How does a nanobody grip a site where acidic side chains sit right beside greasy ones, on a helix that runs out into a loop? The charged groups need polar partners or water, while the nonpolar ones favor being covered. That is the problem posed by this STAS/SEC14 domain-containing protein from Hyphomicrobiales. All structures and outcomes here are model predictions, and none comes from an experiment.

Target: MLSYVEHDNAQAVEIHIGGKVSTEEFDRVADKLEAFIARHGQVRVLEQISDFEGMDAAALWHDVKFSLRHLKDFNRIAIVCDPHIRNLWSSFVAPFITCEVEHFEPDQIAEARDWLMWPEGAADV

Starting nanobody: QLQLVESGGGLVQAGGSMRLSCAASRNVPIGIMGWHRQAPGKQRELVAKIDSRGPYYADSVKGRFTISRDNTKNTVYLQMNSLKVEDTAVYYCVVALYGQLEYYWGQGTQVTVSS

A model of the two together, with the target as the first chain:
Amino acid sequence: MLSYVEHDNAQAVEIHIGGKVSTEEFDRVADKLEAFIARHGQVRVLEQISDFEGMDAAALWHDVKFSLRHLKDFNRIAIVCDPHIRNLWSSFVAPFITCEVEHFEPDQIAEARDWLMWPEGAADV
Amino acid sequence: QLQLVESGGGLVQAGGSMRLSCAASRNVPIGIMGWHRQAPGKQRELVAKIDSRGPYYADSVKGRFTISRDNTKNTVYLQMNSLKVEDTAVYYCVVALYGQLEYYWGQGTQVTVSS
């Protein structure tokens, strides 16, 4: 299951990842996110991950292709998840991320939003 | 809207100390408070910020600057010690409203460090 919310004023999106993720769900959200990137350039992402049960191989391949197309399109990413998911993310995903990333506990969504919005120097001016 | 009341700043000799203050005009929940600075001809940069997880400092000021906040007054303080000429800049208070994806800038406070 994927949910997707846009915040145009903040140039940010919130994505909630839970359970199994199908290829159809991924591609629908990816299309929306591509359009959002086209409108704003670099974007900020809040990813909330709960009860993640994986994704099929086609969805994973589409995720890799999407990531390669958009390596420079993310300003920063806030990850809200349980510690074991954070460890997996840090071990297997973080090496492919070129932007600033911060991890938050499941009860820290408000703190994640605050961090996500904090202005950087030249990049936010 | 939210207004930020900044105080402190001015002229100080190298090696000296100075304290900046920034208070939010309304009693609203605030998540992160801090400062950025802009030296003449340079881009704005983070100096320090503080939230419920504690303080964070730019490398250039670690060990010399201390950030703290008083939540009862919605006020943040920046204690600047061992000041260098390179610290000369306009210092802008920044406040992020708790969980609202909103932030506000202060009007800026000049800090000048003379040799």
């Amino acid at each position: 299951m994927l949910s997707y919310v846009e915040h145009d004023n903040a140039q940010a999106v919130e994505i909630h990842i839970g359970g199994k993720v199908s290829t159809e769900e991924f591609d629908r959200v990816a299309d929306k996110l591509e359009a959002f990137i086209a409108r704003h350039g670099q974007v900020r992402v809040l990813e909330q991950i709960s009860d993640f049960e994986g994704m099929d191989a086609a969805a994973l391949w589409h995720d890799v292709k999407f990531s390669l197309r958009h390596l420079k399109d993310f300003n920063r990413i806030a990850i809200v998840c349980d510690p074991h998911i954070r460890n997996l993310w840090s071990s297997f995903v973080a090496p492919f991320i070129t932007c600033e990333v911060e991890h938050f506990e499941p009860d820290q969504i408000a703190e994640a939003r605050d961090w996500l919005m904090w202005p950087e120097g030249a990049a936010d001016v | 809207q939210l207004q930020l009341v900044e105080s402190g700043g001015g002229l100080v000799q190298a090696g000296g100390s100075m304290r900046l203050s920034c208070a939010a005009s309304r009693n609203v929940p605030i998540g992160i408070m801090g400062w950025h600075r802009q030296a003449p001809g340079k881009q704005r940069e983070l100096v320090a910020k503080i939230d419920s997880r504690g303080p964070y400092y730019a490398d250039s000021v670690k060990g010399r600057f201390t950030i703290s906040r008083d939540n009862t007054k919605n006020t943040v303080y920046l204690q600047m010690n061992s000041l260098k000429v390179e610290d000369t800049a306009v210092y802008y208070c920044v406040v992020a409203l708790y969980g609202q994806l909103e932030y506000y800038w202060g009007q800026g406070t000049q800090v000048t460090v003379s040799s």

Numbering runs sequentially along each chain, with no antibody scheme. Initially, binder I32, H36, K49, V94 and A96 surround target W118, while binder R53 and Y98 meet target E102 and E111, respectively. Each step modifies the incumbent, the best design so far, and is compared with it.

## Step 1: CDR2

What does R53A do?

Prediction: Binding is computed to be reduced. Binder R53 forms a salt bridge with target E102 and rests against target F104. Alanine has neither the charge nor the reach, a likely cause, though the variant has no reliable pose.

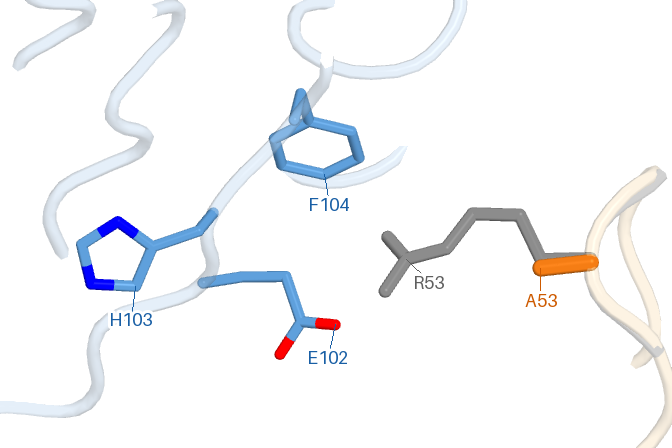
R53A overlaid on the earlier pose, with the old side chain gray, the new one orange and target E102, H103 and F104 blue. In every panel, a dashed line is a polar contact in that particular model; only those that persist from model to model count as bonds in the text.

## Step 2: CDR2 and CDR3

How does R53N+V94Y fare?

Prediction: The pair is computed to be strongly unfavorable. Neutral asparagine cannot replace the salt bridge to target E102, and tyrosine may crowd target W118 and P119, where valine fits. Without a dependable pose, both explanations are tentative.

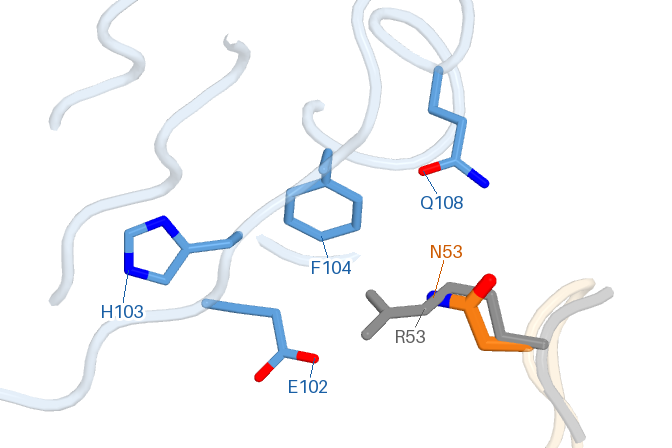
R53N overlaid on the earlier pose, near target E102, F104 and Q108.

## Step 3: Position 98

What follows from Y98R in CDR3?

Prediction: This change is predicted to boost binding and joins the incumbent. Tyrosine's hydrogen bond to target E111 becomes a salt bridge, while contact with target A110 persists. Binder R44 also picks up target G121. Pairing opposite charges plausibly helps in this background.

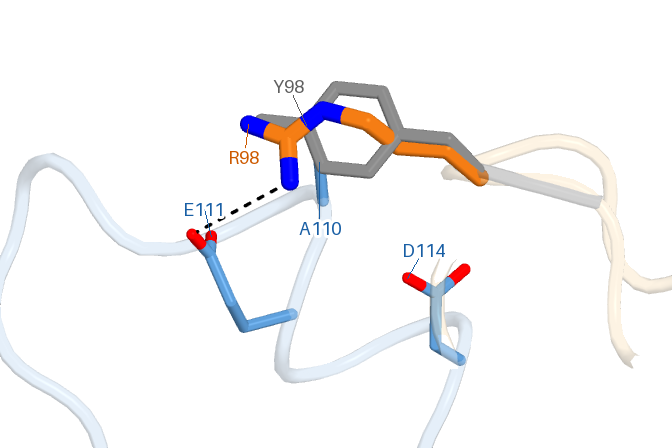
Y98R beside target A110, E111 and D114.

## Step 4: Position 96

Is there room for A96V?

Prediction: Valine is computed to be favorable and is carried forward. Alanine touches only target W118, whereas valine also reaches target D114 and M117, and binder L46 now meets W118 too. A small branched side chain seems to fill spare space against the helix end.

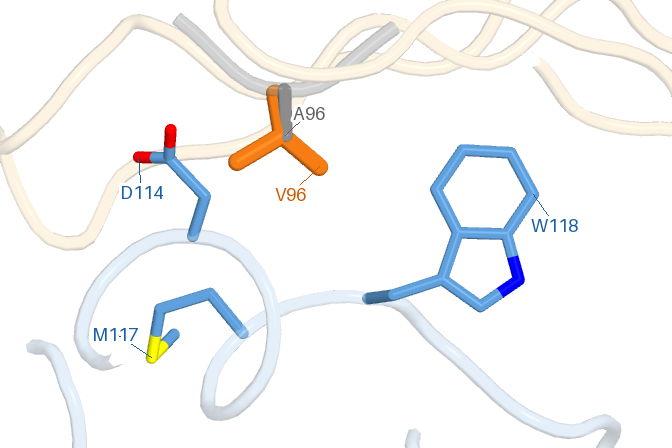
A96V with target D114, M117 and W118.

## Step 5: Position 101

What does the ring introduced by L101F do?

Prediction: Modelled binding is unchanged, so leucine stays. Phenylalanine keeps leucine's contacts with target H7, R113 and M117 and adds target A10 and E14. Elsewhere, binder S52 hydrogen-bonds to target E111, and binder R98 pairs with target D114. These additions leave the lack of gain unexplained.

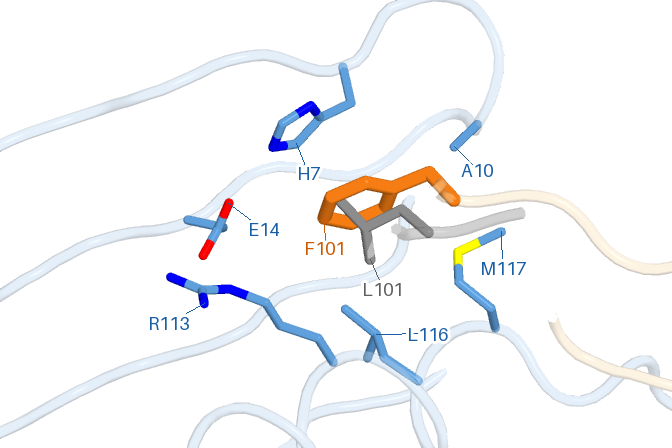
L101F among target H7, A10, E14, R113 and M117.

## Step 6: Charges in CDR3

What is the effect of V96K+Y103D?

Prediction: The combination is predicted to be severely damaging. In the incumbent, V96 lies against target D114, M117 and W118, and Y103 covers target M117 and P119. Burying charges on this largely nonpolar patch is probably costly, but no trustworthy pose is available to check.

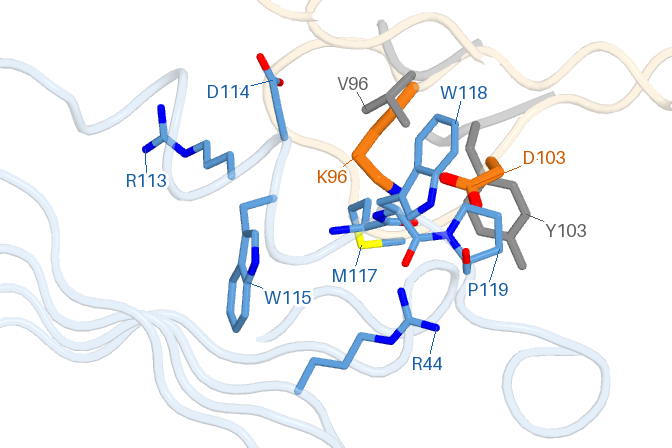
V96K+Y103D overlaid on the earlier pose, near target D114, M117, W118 and P119.

## Step 7: Rings in CDR3

How about V96H+G99Y?

Prediction: Computed binding is greatly reduced, and the binder cannot be placed with confidence. Histidine may be too bulky or polar for valine's niche beside target M117 and W118. Tyrosine could disturb the hydrogen bond from the binder's G99 backbone to target D114. Either or both could be responsible.

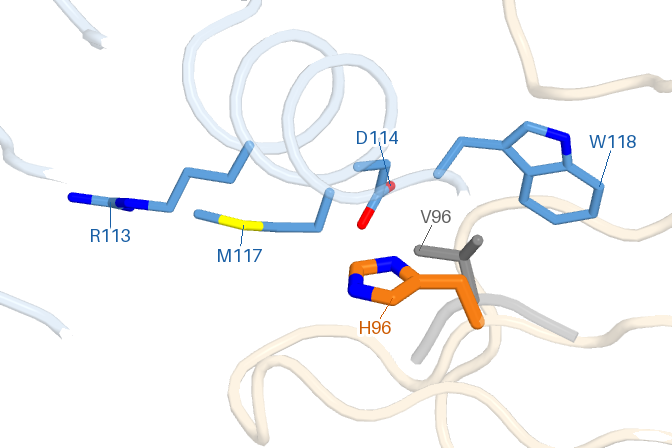
V96H beside target R113, D114, M117 and W118.

## Step 8: CDR1

What happens with G31R?

Prediction: It is predicted to diminish binding sharply. Glycine only grazes target D114, while arginine hydrogen-bonds to the backbone of target D114 and W118. However, the binder shifts. Despite some new contacts, its H36 loses a hydrogen bond to the target P119 backbone, and its R53 loses the salt bridge to target E102. Those losses apparently outweigh the gains.

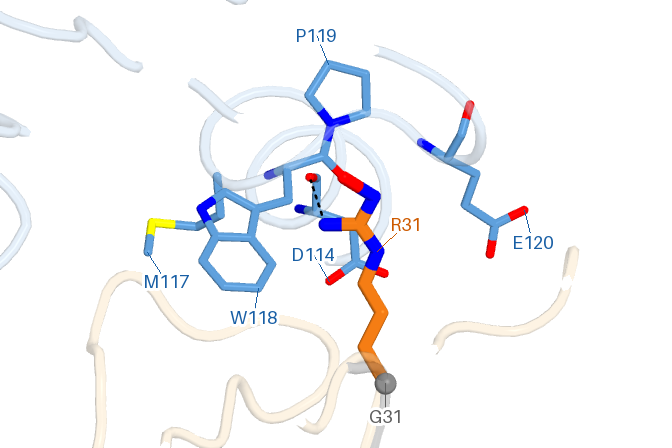
G31R near target D114, W118 and P119, with the old binder overlaid on the new pose.

## Step 9: Positions 97 and 98

Where does L97N+R98W lead?

Prediction: These changes are computed to be highly unfavorable. Tryptophan cannot keep arginine's salt bridge to target E111. Binder L97 hardly meets target D114 but might support the CDR3 conformation. The pose is too uncertain to distinguish these possibilities.

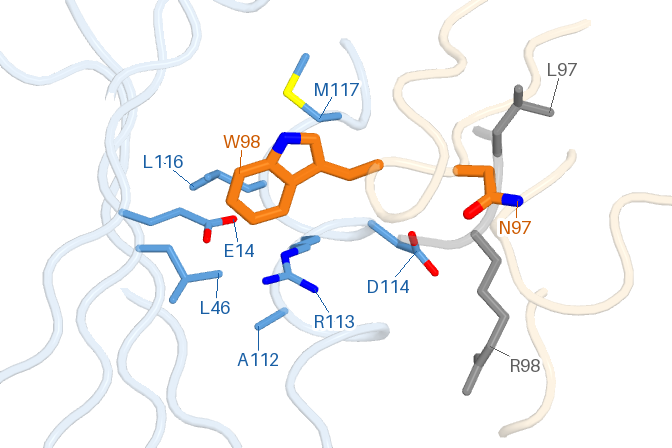
L97N+R98W overlaid on the earlier pose, near target R113, D114 and M117.

## Step 10: CDR1 and CDR3

What comes of I32Y+G99N?

Prediction: Binding is expected to be reduced. Tyrosine adds target W115 to isoleucine's contacts with D114 and W118. Asparagine keeps the backbone hydrogen bond to target D114 and gains one to target R113. Yet binder R53 loses its salt bridge to target E102, which may cost more than the new contacts supply.

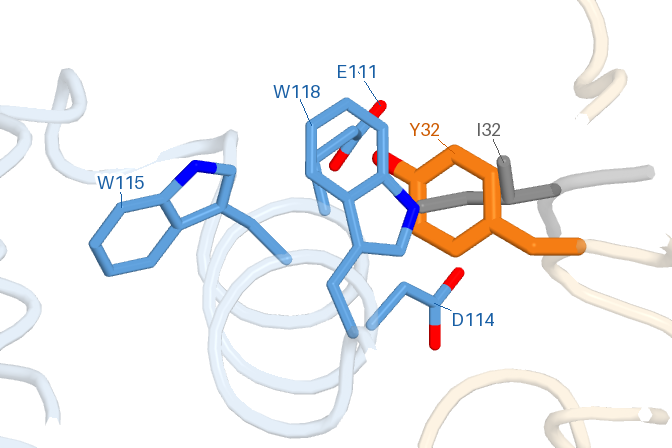
I32Y with target E111, D114, W115 and W118.

## Step 11: The base of CDR3

Does trimming with V94A+V95A matter?

Prediction: The pair is predicted to be tolerated, with no gain, and the incumbent stands. At 94, alanine still touches target W118 and P119. Position 95 goes from no stable contact to brushing W118, and binder R98 leaves target A110. Valine's extra bulk appears dispensable at both positions.

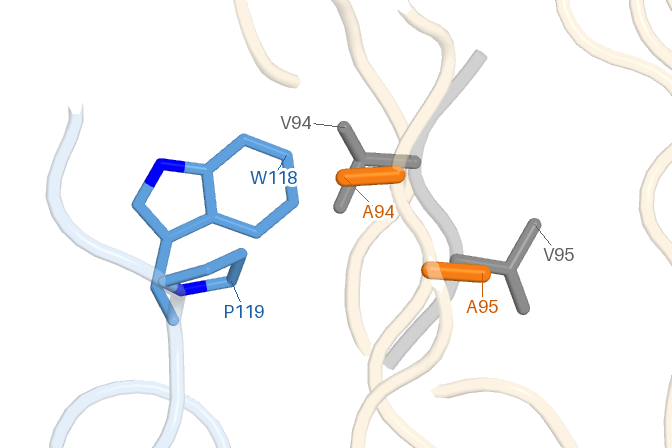
V94A+V95A beside target W118 and P119.

## Step 12: Positions 101 and 102

How does the binder respond to L101T+E102W?

Prediction: Together they are computed to be unfavorable. Threonine keeps target M117 and hydrogen-bonds to target N9, but gives up target H7 and R113. Binder E102 only skims M117, and its replacement finds no lasting partner. Binder R98 also switches from target E111 to D114, and binder Y103 loses M117. Thinner coverage of this patch may explain the decline.

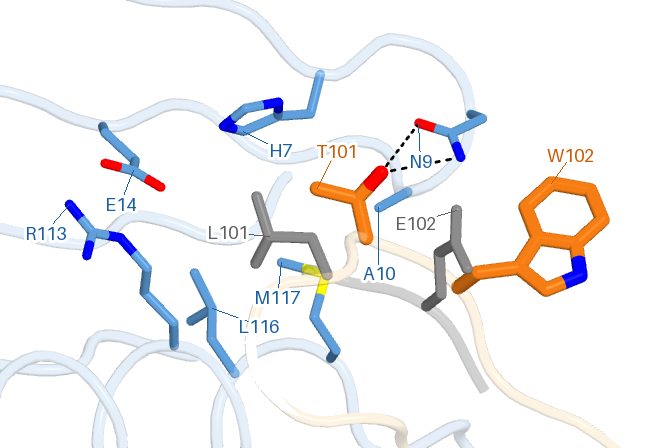
L101T+E102W near target H7, N9, R113 and M117.

## Step 13: Positions 33 and 101

What does M33V+L101Y bring?

Prediction: The pair is predicted to be advantageous, and both changes enter the incumbent. Tyrosine retains leucine's partners, extends to target A10, A12 and E14, and hydrogen-bonds to E14. Position 33 is marginal to target W118 before and after. Since phenylalanine at 101 makes no difference, the hydroxyl is an appealing explanation, but a contribution from M33V cannot be excluded.

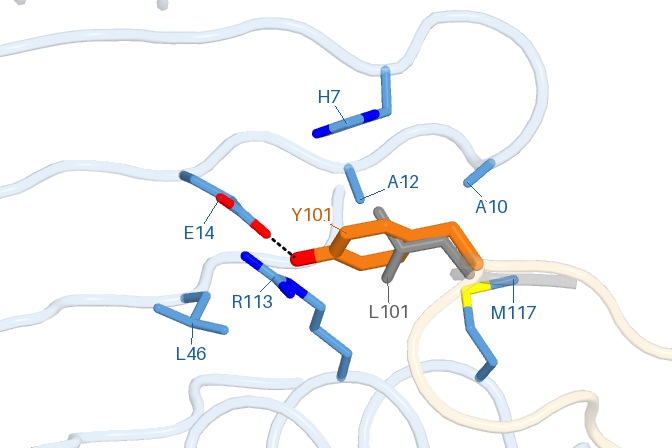
L101Y among target H7, A10, A12, E14, R113 and M117.

## Step 14: Position 49

What is the consequence of K49L?

Prediction: Leucine is predicted to diminish binding. Both side chains touch target W118, while binder R98 trades contact with target A110 for a salt bridge to D114. Lysine's long chain and positive charge may suit the aromatic ring better, though the contacts do not establish this.

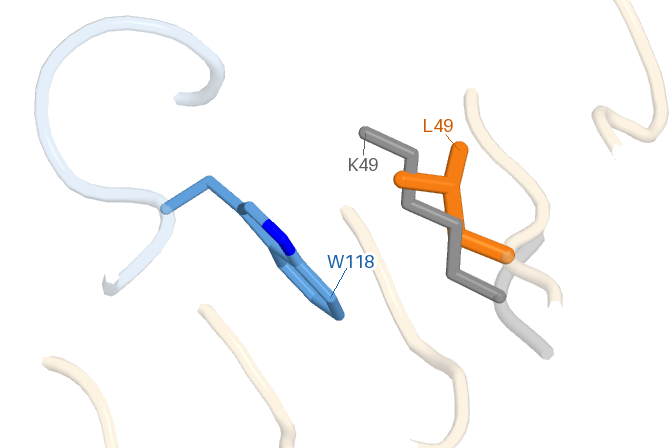
K49L next to target W118.

## Step 15: Positions 49 and 52

And what of K49I+S52E?

Prediction: Modelled binding is reduced. Isoleucine keeps target W118 and adds P119, but glutamate puts a negative charge near target E111, which serine only brushes. The binder shifts, gaining other contacts while its H36 and L46 leave W118 and H36 loses its hydrogen bond to the P119 backbone. Repulsion and the missing lysine may both contribute.

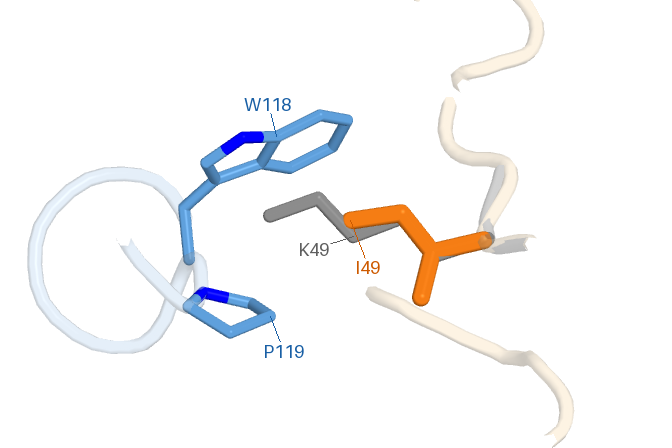
K49I near target W118 and P119, with the old binder overlaid on the new pose.

## Step 16: Positions 98 and 103

How does R98Y+Y103T compare?

Prediction: Computed binding is improved, and both changes are kept. Tyrosine returns at 98, replacing the salt bridge to target E111 with a hydrogen bond. At 103, ring contacts with target M117 and P119 give way to threonine's hydrogen bond to the M117 backbone. Binder H36 and Q43 gain contact with target P119 and A122, respectively. Because arginine is preferred in step 3, threonine may drive the gain, but it is never tested alone.

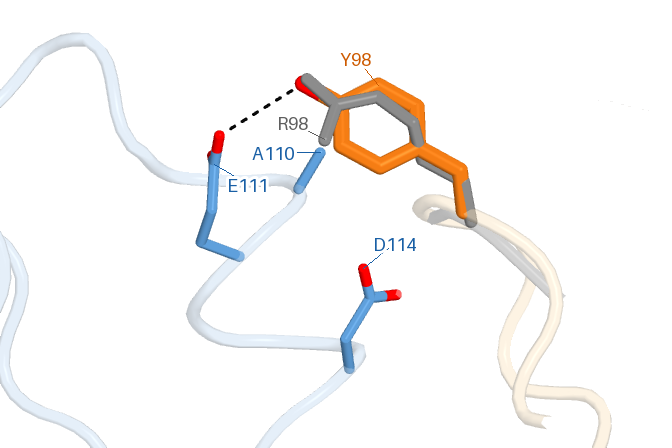
R98Y beside target A110, E111 and D114.

## What does this target want?

The best design overall comes from step 16. It carries M33V+A96V+L101Y+Y103T, has a confidently modelled interface, and is predicted to bind far better than the start.

Final nanobody: QLQLVESGGGLVQAGGSMRLSCAASRNVPIGIVGWHRQAPGKQRELVAKIDSRGPYYADSVKGRFTISRDNTKNTVYLQMNSLKVEDTAVYYCVVVLYGQYETYWGQGTQVTVSS

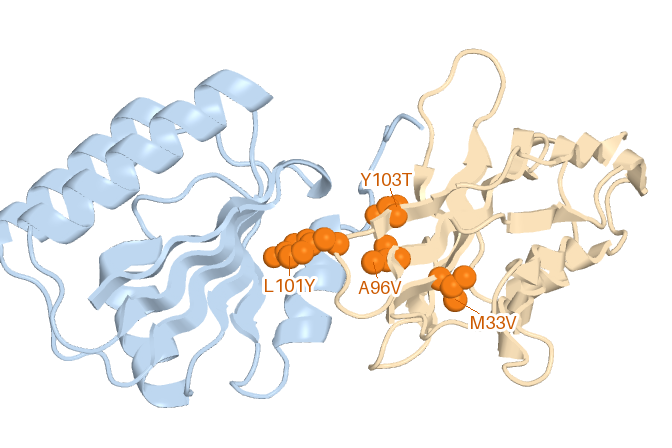
The final complex, with the target pale blue, the binder pale orange and side chains that differ from the start as orange spheres.

The predictions favor enclosing target W118 with binder I32, H36, L46, K49, V94 and V96. Valine is preferred to alanine at 96, and lysine to leucine at 49, while 94 tolerates alanine.

Around that center, they favor partners for the target's acids: binder R53 for E102, tyrosine or arginine at 98 for E111, the G99 backbone for D114, and Y101 for E14. Threonine at 103 offers a hydrogen bond to the target backbone. Support for Y101 and T103 comes only from paired changes.

They disfavor removing binder R53 or placing arginine at 31. Paired changes also caution against charges at 96 and 103, large rings at 94 and 99, and an acid at 52. Extra contacts alone do not ensure better predicted binding, particularly when the binder loses its R53 salt bridge or its H36 hydrogen bond in exchange.